A proline sits exposed on a helix of our target, an ArnR1-like winged helix-turn-helix domain-containing protein from unclassified Candidatus Bathyarchaeota. Its ring offers a small nonpolar surface, in a site that also includes an arginine, a loop with two more prolines and a run of acidic residues.

The target sequence is: MPRARKGVVQIRFEILEYLYYDPTPQPRTHVWRKATTLSYDDFLKHLEYLIDKGLMTEDDDGNTVISPEGREVFNKLRQVLPSIL

The starting design is a 94-residue minibinder that faces the site with a four-stranded sheet: MTFKEFLKEIAEKLGLEVEFFDNRNYPPVAYFRLGEKHWLNVVVKKDYESISLNFVYPASKRSEDAKKKAEAVIKKFKENFEEFKEELKKEASQ

The two are predicted to dock like this:
Amino acid sequence: MPRARKGVVQIRFEILEYLYYDPTPQPRTHVWRKATTLSYDDFLKHLEYLIDKGLMTEDDDGNTVISPEGREVFNKLRQVLPSIL
Amino acid sequence: MTFKEFLKEIAEKLGLEVEFFDNRNYPPVAYFRLGEKHWLNVVVKKDYESISLNFVYPASKRSEDAKKKAEAVIKKFKENFEEFKEELKKEASQ
Repeated sequence: MPRARKGVVQIRFEILEYLYYDPTPQPRTHVWRKATTLSYDDFLKHLEYLIDKGLMTEDDDGNTVISPEGREVFNKLRQVLPSIL
Repeated sequence: MTFKEFLKEIAEKLGLEVEFFDNRNYPPVAYFRLGEKHWLNVVVKKDYESISLNFVYPASKRSEDAKKKAEAVIKKFKENFEEFKEELKKEASQ
């Protein structure tokens, strides 16, 4: 039985949502396990996109955290996303 | 004096920007801007019983300037936080 697949925007929204509500630094593998049901390789594509856009950062120890820009984007998305998903 | 005002005073004394974001079941999260892609966030839980100050930057970038600014914020925070807490207790006991 096929499961419904989430679109790219929803996947990235859910990663930002998780980081928004847990703003202390945490390993990328923890974010992967808590925020997604993706394979790790698919998750990394989205993680790298979010880092490249400056919506989240990763420190030298591999700990991730949402940036101020990511919080602003999340706030805007949660206001409009239900109407377009 | 509120915790937000306390942090704003630290930012002013150090010539830094600080921005506040709502944090659902907790006080607002504060981000001190230390550079283009460097921050120190301040996360408060359990009504000031648990406070963490975390240096935030991309893995591919290190900045001694941002590190010095973060250390200055942490120092100012530590120097003034006990007095701030005493002021809160004094106001609450009225």

All structures and outcomes here are model predictions, and none has been measured. Each variant is made from the best design so far, the baseline, and compared with it.

The first mutation is D22E, in a binder loop where Asp22 makes a backbone hydrogen bond to the target's Tyr20. It is predicted to be deleterious, and the model cannot place the binder with confidence. Since the charge is unchanged, the shorter aspartate may be better at supporting the shape of the loop.

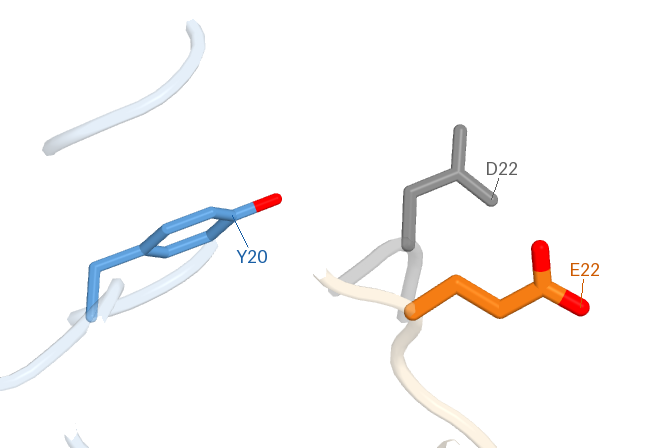
D22E beside the target's Tyr20, with the old side chain in gray, the new one in orange and the target in blue. Throughout, dashed lines are the polar contacts of just the one model drawn; the text follows the consensus of the predictions, so the two can differ.

Next come Y31E and Y57I together. On the binder's second strand, Tyr31 hydrogen bonds to the backbone of the target's Ile66 and rests against Pro68, the helix proline, and Arg71. On its fourth strand, Tyr57 touches and hydrogen bonds to the target's Asp60. The variant underperforms in silico and has no reliable docking arrangement. Neither new side chain can donate a hydrogen bond as tyrosine does, so either could be responsible.

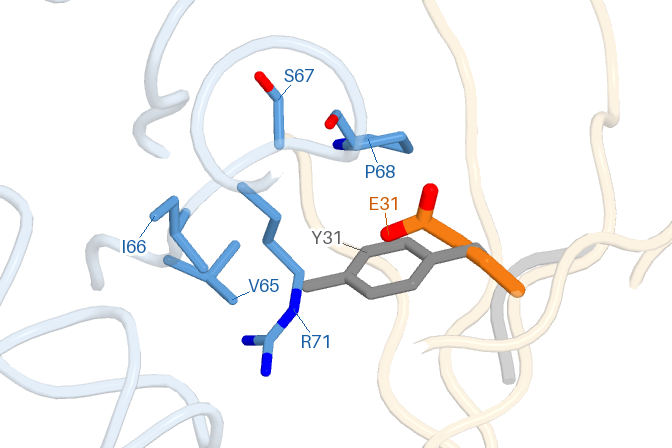
Y31E with the target's Ile66, Ser67, Pro68 and Arg71.

F21R and R62D alter the binder's Phe21, which lies on the first strand against the target's Pro68, Arg71 and Glu72, and its loop residue Arg62, which forms a salt bridge with the target's Asp60. By the model, this variant is less likely to bind, and its position becomes uncertain. Repulsion is plausible at both places, with arginine now near arginine and aspartate near aspartate, though the effects cannot be separated.

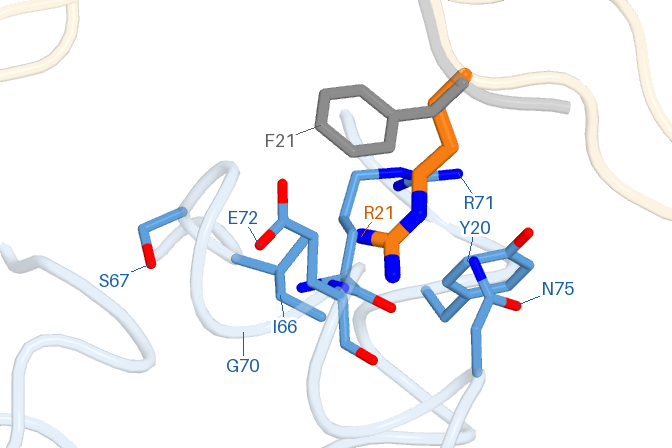
F21R among target residues including Tyr20, Arg71, Glu72 and Asn75.

N23R changes the binder's Asn23, a loop residue that only grazes the target's Tyr20, Tyr21, Pro23 and Arg71. The mutation is predicted to be damaging, and no well-defined complex emerges. With so little contact to lose, the likelier trouble is what arrives: a long, positive side chain close to the target's Arg71.

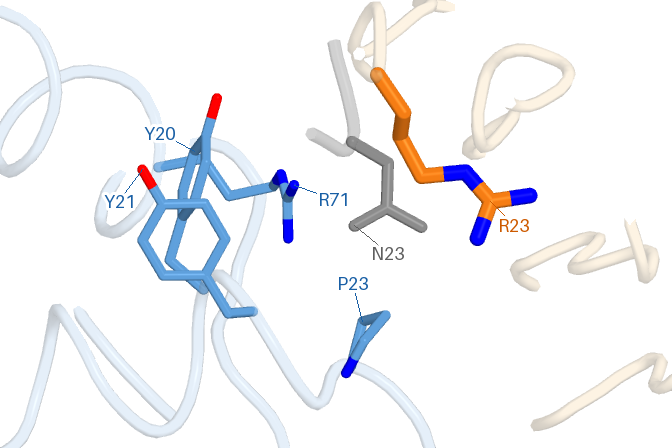
N23R with the target's Tyr20, Tyr21, Pro23 and Arg71.

R24K is paired with N54F. The binder's Arg24 leans from its loop onto the target's Tyr21, while its Asn54, on the fourth strand, meets the target's Pro25. The modelled interaction gets weaker, leaving no dependable contacts to inspect. Lysine may cover the tyrosine less well than arginine's flat tip, or phenylalanine may be too nonpolar for its surroundings.

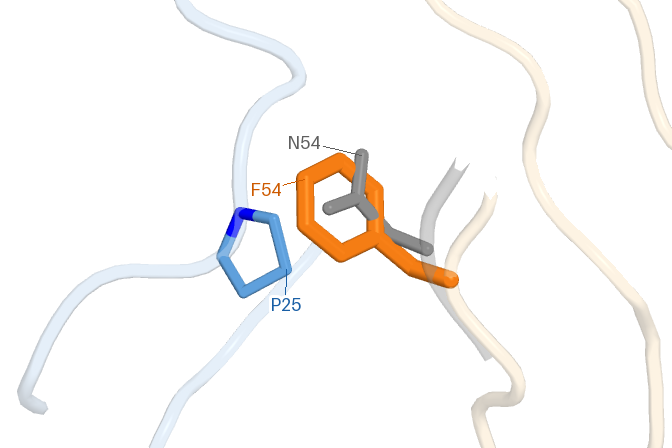
N54F next to the target's Pro25.

Another pair is R33K and A59E. The binder's Arg33, on the second strand, has no lasting contact with the target, and its loop residue Ala59 shares a backbone-to-backbone hydrogen bond with the target's Glu58. Together the mutations are predicted to be deleterious, and the model is unsure where the binder belongs. A new glutamate beside the target's acidic run is the natural suspect, but it is not tested alone.

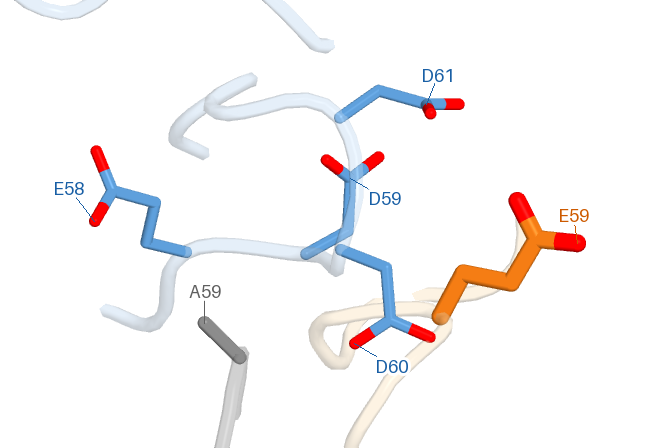
A59E with the target's Glu58, Asp59, Asp60 and Asp61.

N54S shortens the binder side chain that rests on the target's Pro25. The change is predicted to be neutral, and the baseline stays as it is. Serine hardly reaches the proline, while elsewhere the binder's Tyr31 gains a hydrogen bond to the target's Arg71. Close packing on Pro25 seems dispensable here, unless the new bond makes up for it.

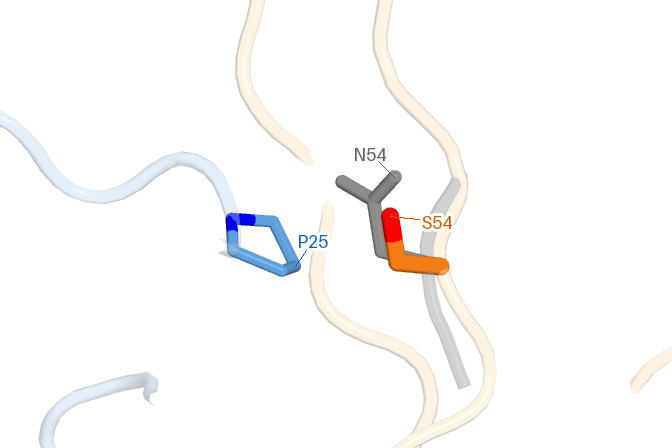
N54S beside the target's Pro25.

F21L puts a branched side chain in place of the binder's ring on the target's Pro68, Arg71 and Glu72. This variant is less likely to bind, by the model, and finds no convincing fit. Leucine is still hydrophobic, which suggests that the position needs the size or flat face of phenylalanine.

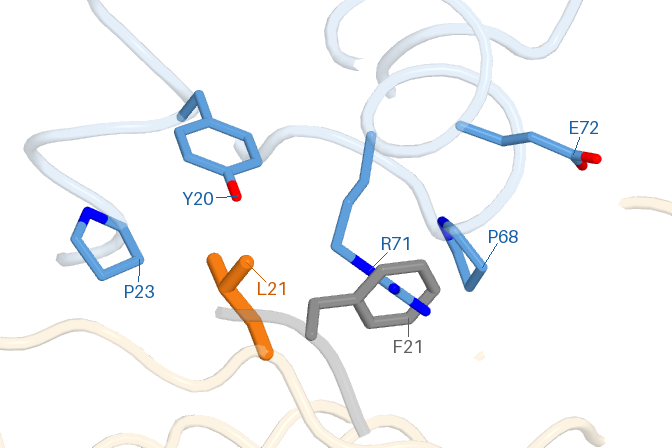
F21L with the target's Tyr20, Pro23, Pro68, Arg71 and Glu72.

Y31F removes just the hydroxyl from the binder's Tyr31, the residue that bonds to the backbone of the target's Ile66. The modelled interaction weakens, and the binder's placement is again in doubt. Because the ring remains, the hydrogen bond is the probable loss. A backbone polar group covered by an interface generally needs a partner to replace the water it gives up.

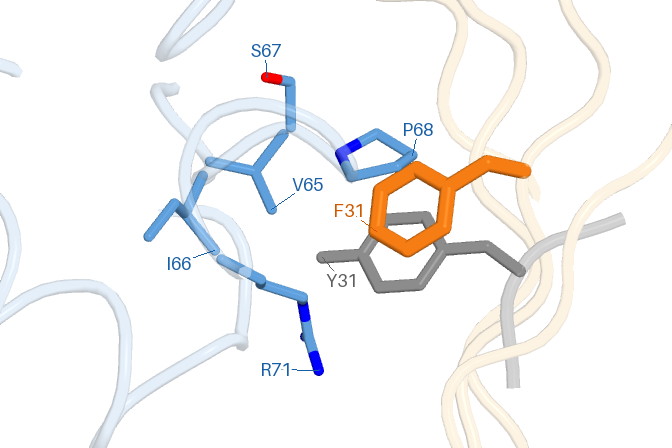
Y31F alongside the target's Val65, Ile66, Pro68 and Arg71.

A59S adds a hydroxyl to the binder residue whose backbone pairs with the target's Glu58. It is predicted to be tolerated, with no gain, and is not kept. Ser59 only brushes the target's Glu58 and Asp60, and the binder's Tyr57 loses both its hydrogen bond and its packing with Asp60. This edge of the interface apparently can loosen at little cost.

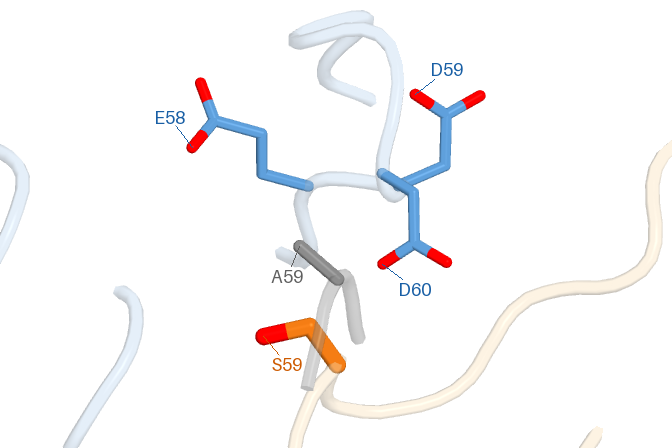
A59S near the target's Glu58, Asp59 and Asp60.

N54H offers the target's Pro25 a polar ring in place of the binder's asparagine. In silico it performs about as well as the baseline, which keeps Asn54. Histidine maintains the proline contact, and the bond from the binder's Tyr31 to the target's Arg71 appears again. The position seems to accept polar side chains of quite different sizes.

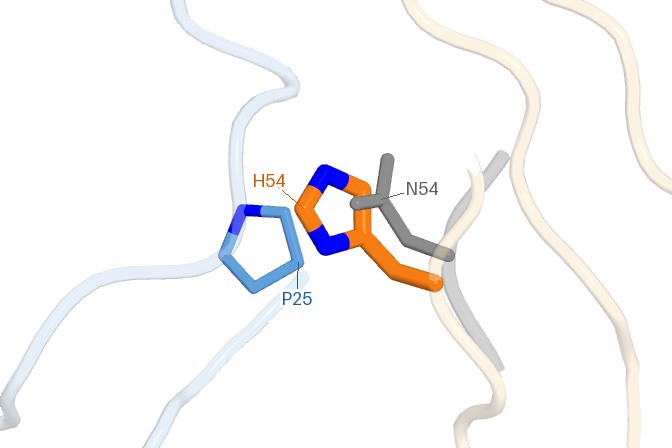
N54H with the target's Pro25.

F21E and Y31Q replace both binder rings that lie on the target's Pro68 and Arg71. The combination is predicted to be damaging, and the resulting complex is too uncertain to read. Flexible polar side chains probably cover the proline poorly, in keeping with the earlier substitutions at each position.

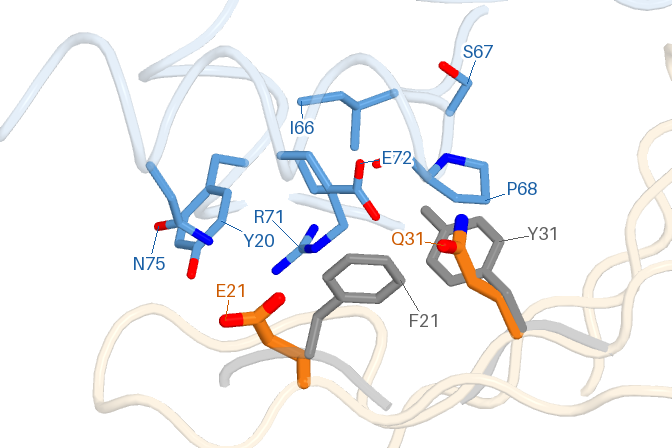
Y31Q and F21E with target residues including Ile66, Pro68, Arg71 and Glu72.

N23Q lengthens the binder's Asn23, with its glancing contacts to the target's Tyr20, Tyr21, Pro23 and Arg71, by one carbon. The variant outperforms the starting design in silico and becomes the baseline. Gln23 merely skims the target's Tyr21 and Arg71, and the binder's Ala59 now settles against the target's Asp60. These contacts do not clearly explain the gain.

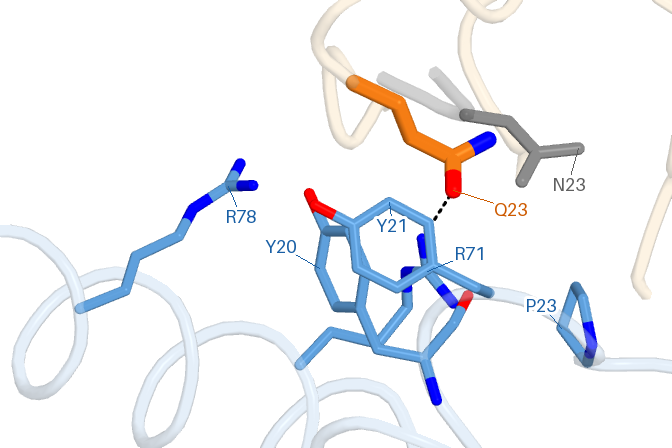
N23Q with the target's Tyr20, Tyr21, Pro23, Arg71 and Arg78.

Q23E then puts a negative charge on that same binder residue, at the fringe of the target's Tyr21 and Arg71. The mutation is predicted to be beneficial and is carried forward. Glu23 holds no consistent contact with the target, so any explanation is tentative. Longer-range attraction to the target's Arg71 would fit the series, in which arginine does worse than the neutral amides and glutamate does better.

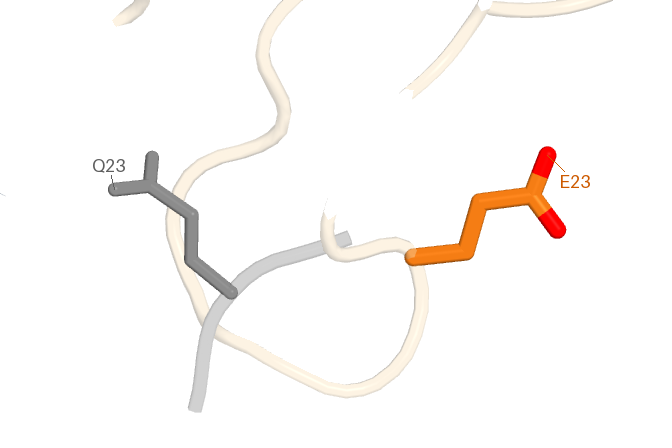
Q23E, with no target residue near enough to be drawn.

K37R and N41V arrive together. The binder's Lys37 sits in a loop without a regular partner on the target, and its Asn41, on the third strand, hydrogen bonds to the backbone of the target's Pro23. The modelled interaction gets stronger, and both mutations join the baseline. Arg37 now hydrogen bonds to the backbone of the target's Asp52, and Val41 nestles against the target's Val65.

Other contacts shift too. The binder's Asn54 gains a hydrogen bond to the target's Asp59, and its Trp39 and Val56 press on the target's Ser67 and Glu58, respectively. Its Glu19 is no longer close to the target's like-charged Glu72, while its Val29 and Tyr57 lose touch with the target's Arg71 and Asp59. Arginine's hydrogen-bonding reach and valine's nonpolar, strand-friendly shape could each help, and neither can claim the credit alone.

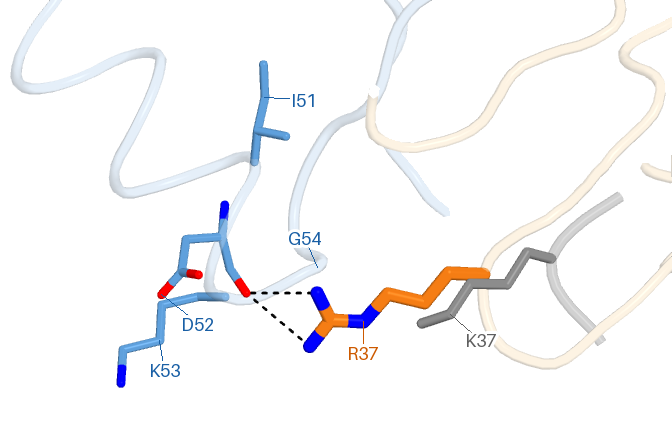
K37R with the target's Ile51, Asp52, Lys53 and Gly54.

P27L and V29L introduce two leucines. The binder's Pro27 is a loop residue with no stable target contact, and its Val29, on the second strand, touches the target's Pro23. The pair is predicted to be advantageous and is kept. Leu29 stays on that proline, and Leu27 still has no steady partner. Nearby, the binder's Tyr26 comes to rest on the same proline, and its Glu23 forms a salt bridge with the target's Arg71. Removing the binder's proline may let the loop rearrange, or the larger Leu29 may improve the fit.

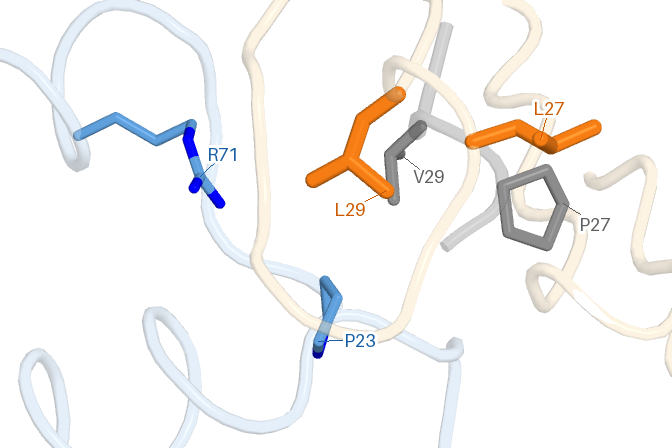
V29L and P27L with the target's Pro23 and Arg71.

R37E and N54I change the binder's Arg37, bonded to the backbone of the target's Asp52, and its Asn54, which touches the target's Pro25 and bonds to Asp59. By the model, this variant is far less likely to bind, with no trustworthy arrangement of the two chains. Neither replacement side chain can donate those hydrogen bonds, and glutamate may also be repelled by the target's Asp52. How the damage divides between them is unknown.

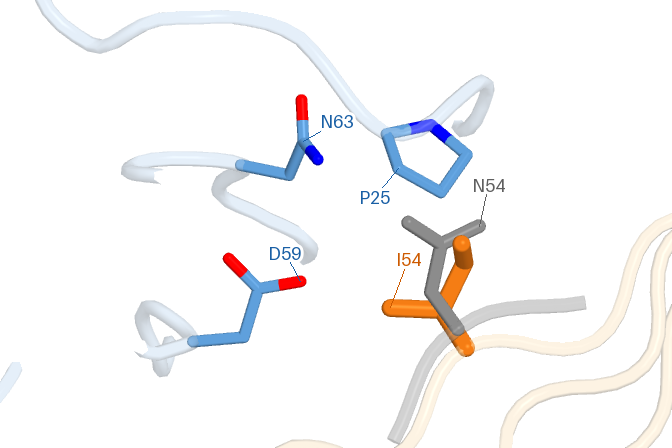
N54I with the target's Pro25, Asp59 and Asn63.

The best design overall is the baseline reached with P27L and V29L. It differs from the start by N23E, P27L, V29L, K37R and N41V, outperforms it by a wide margin in silico, and has a confidently predicted interface.

Its sequence is: MTFKEFLKEIAEKLGLEVEFFDERNYLPLAYFRLGERHWLVVVVKKDYESISLNFVYPASKRSEDAKKKAEAVIKKFKENFEEFKEELKKEASQ

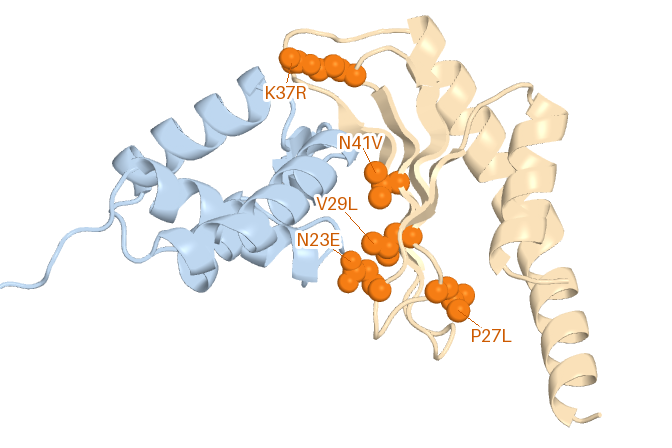
The whole final complex, with the target in pale blue, the binder in pale orange and the side chains that differ from the start as orange spheres.

For this target, the predictions favor aromatic cover over its Pro68, supplied by the binder's Phe21, Tyr31 and Trp39. Trp39 is never varied, but leucine does not stand in for Phe21, and Tyr31 appears to need its hydroxyl for the backbone of the target's Ile66. Around this core, they favor nonpolar packing: the binder's Tyr26 and Leu29 on the target's Pro23, its Val43 on the target's Thr24, and its Val41 and Val56 on the target's Val65.

At the rim, the preferred binder keeps Asp22, sets Glu23 opposite the target's Arg71, and offers hydrogen bonds from Arg37, Asn54 and Tyr57 to the target's Asp52 backbone, Asp59 and Asp60, respectively. Binder position 54 tolerates other polar side chains, at least in the starting design, whereas both paired variants that make it nonpolar fare worse. The predictions argue against stripping the rings from binder positions 21 and 31 or putting a positive charge near the target's Arg71 and, less directly, against adding negative charge beside its acidic residues.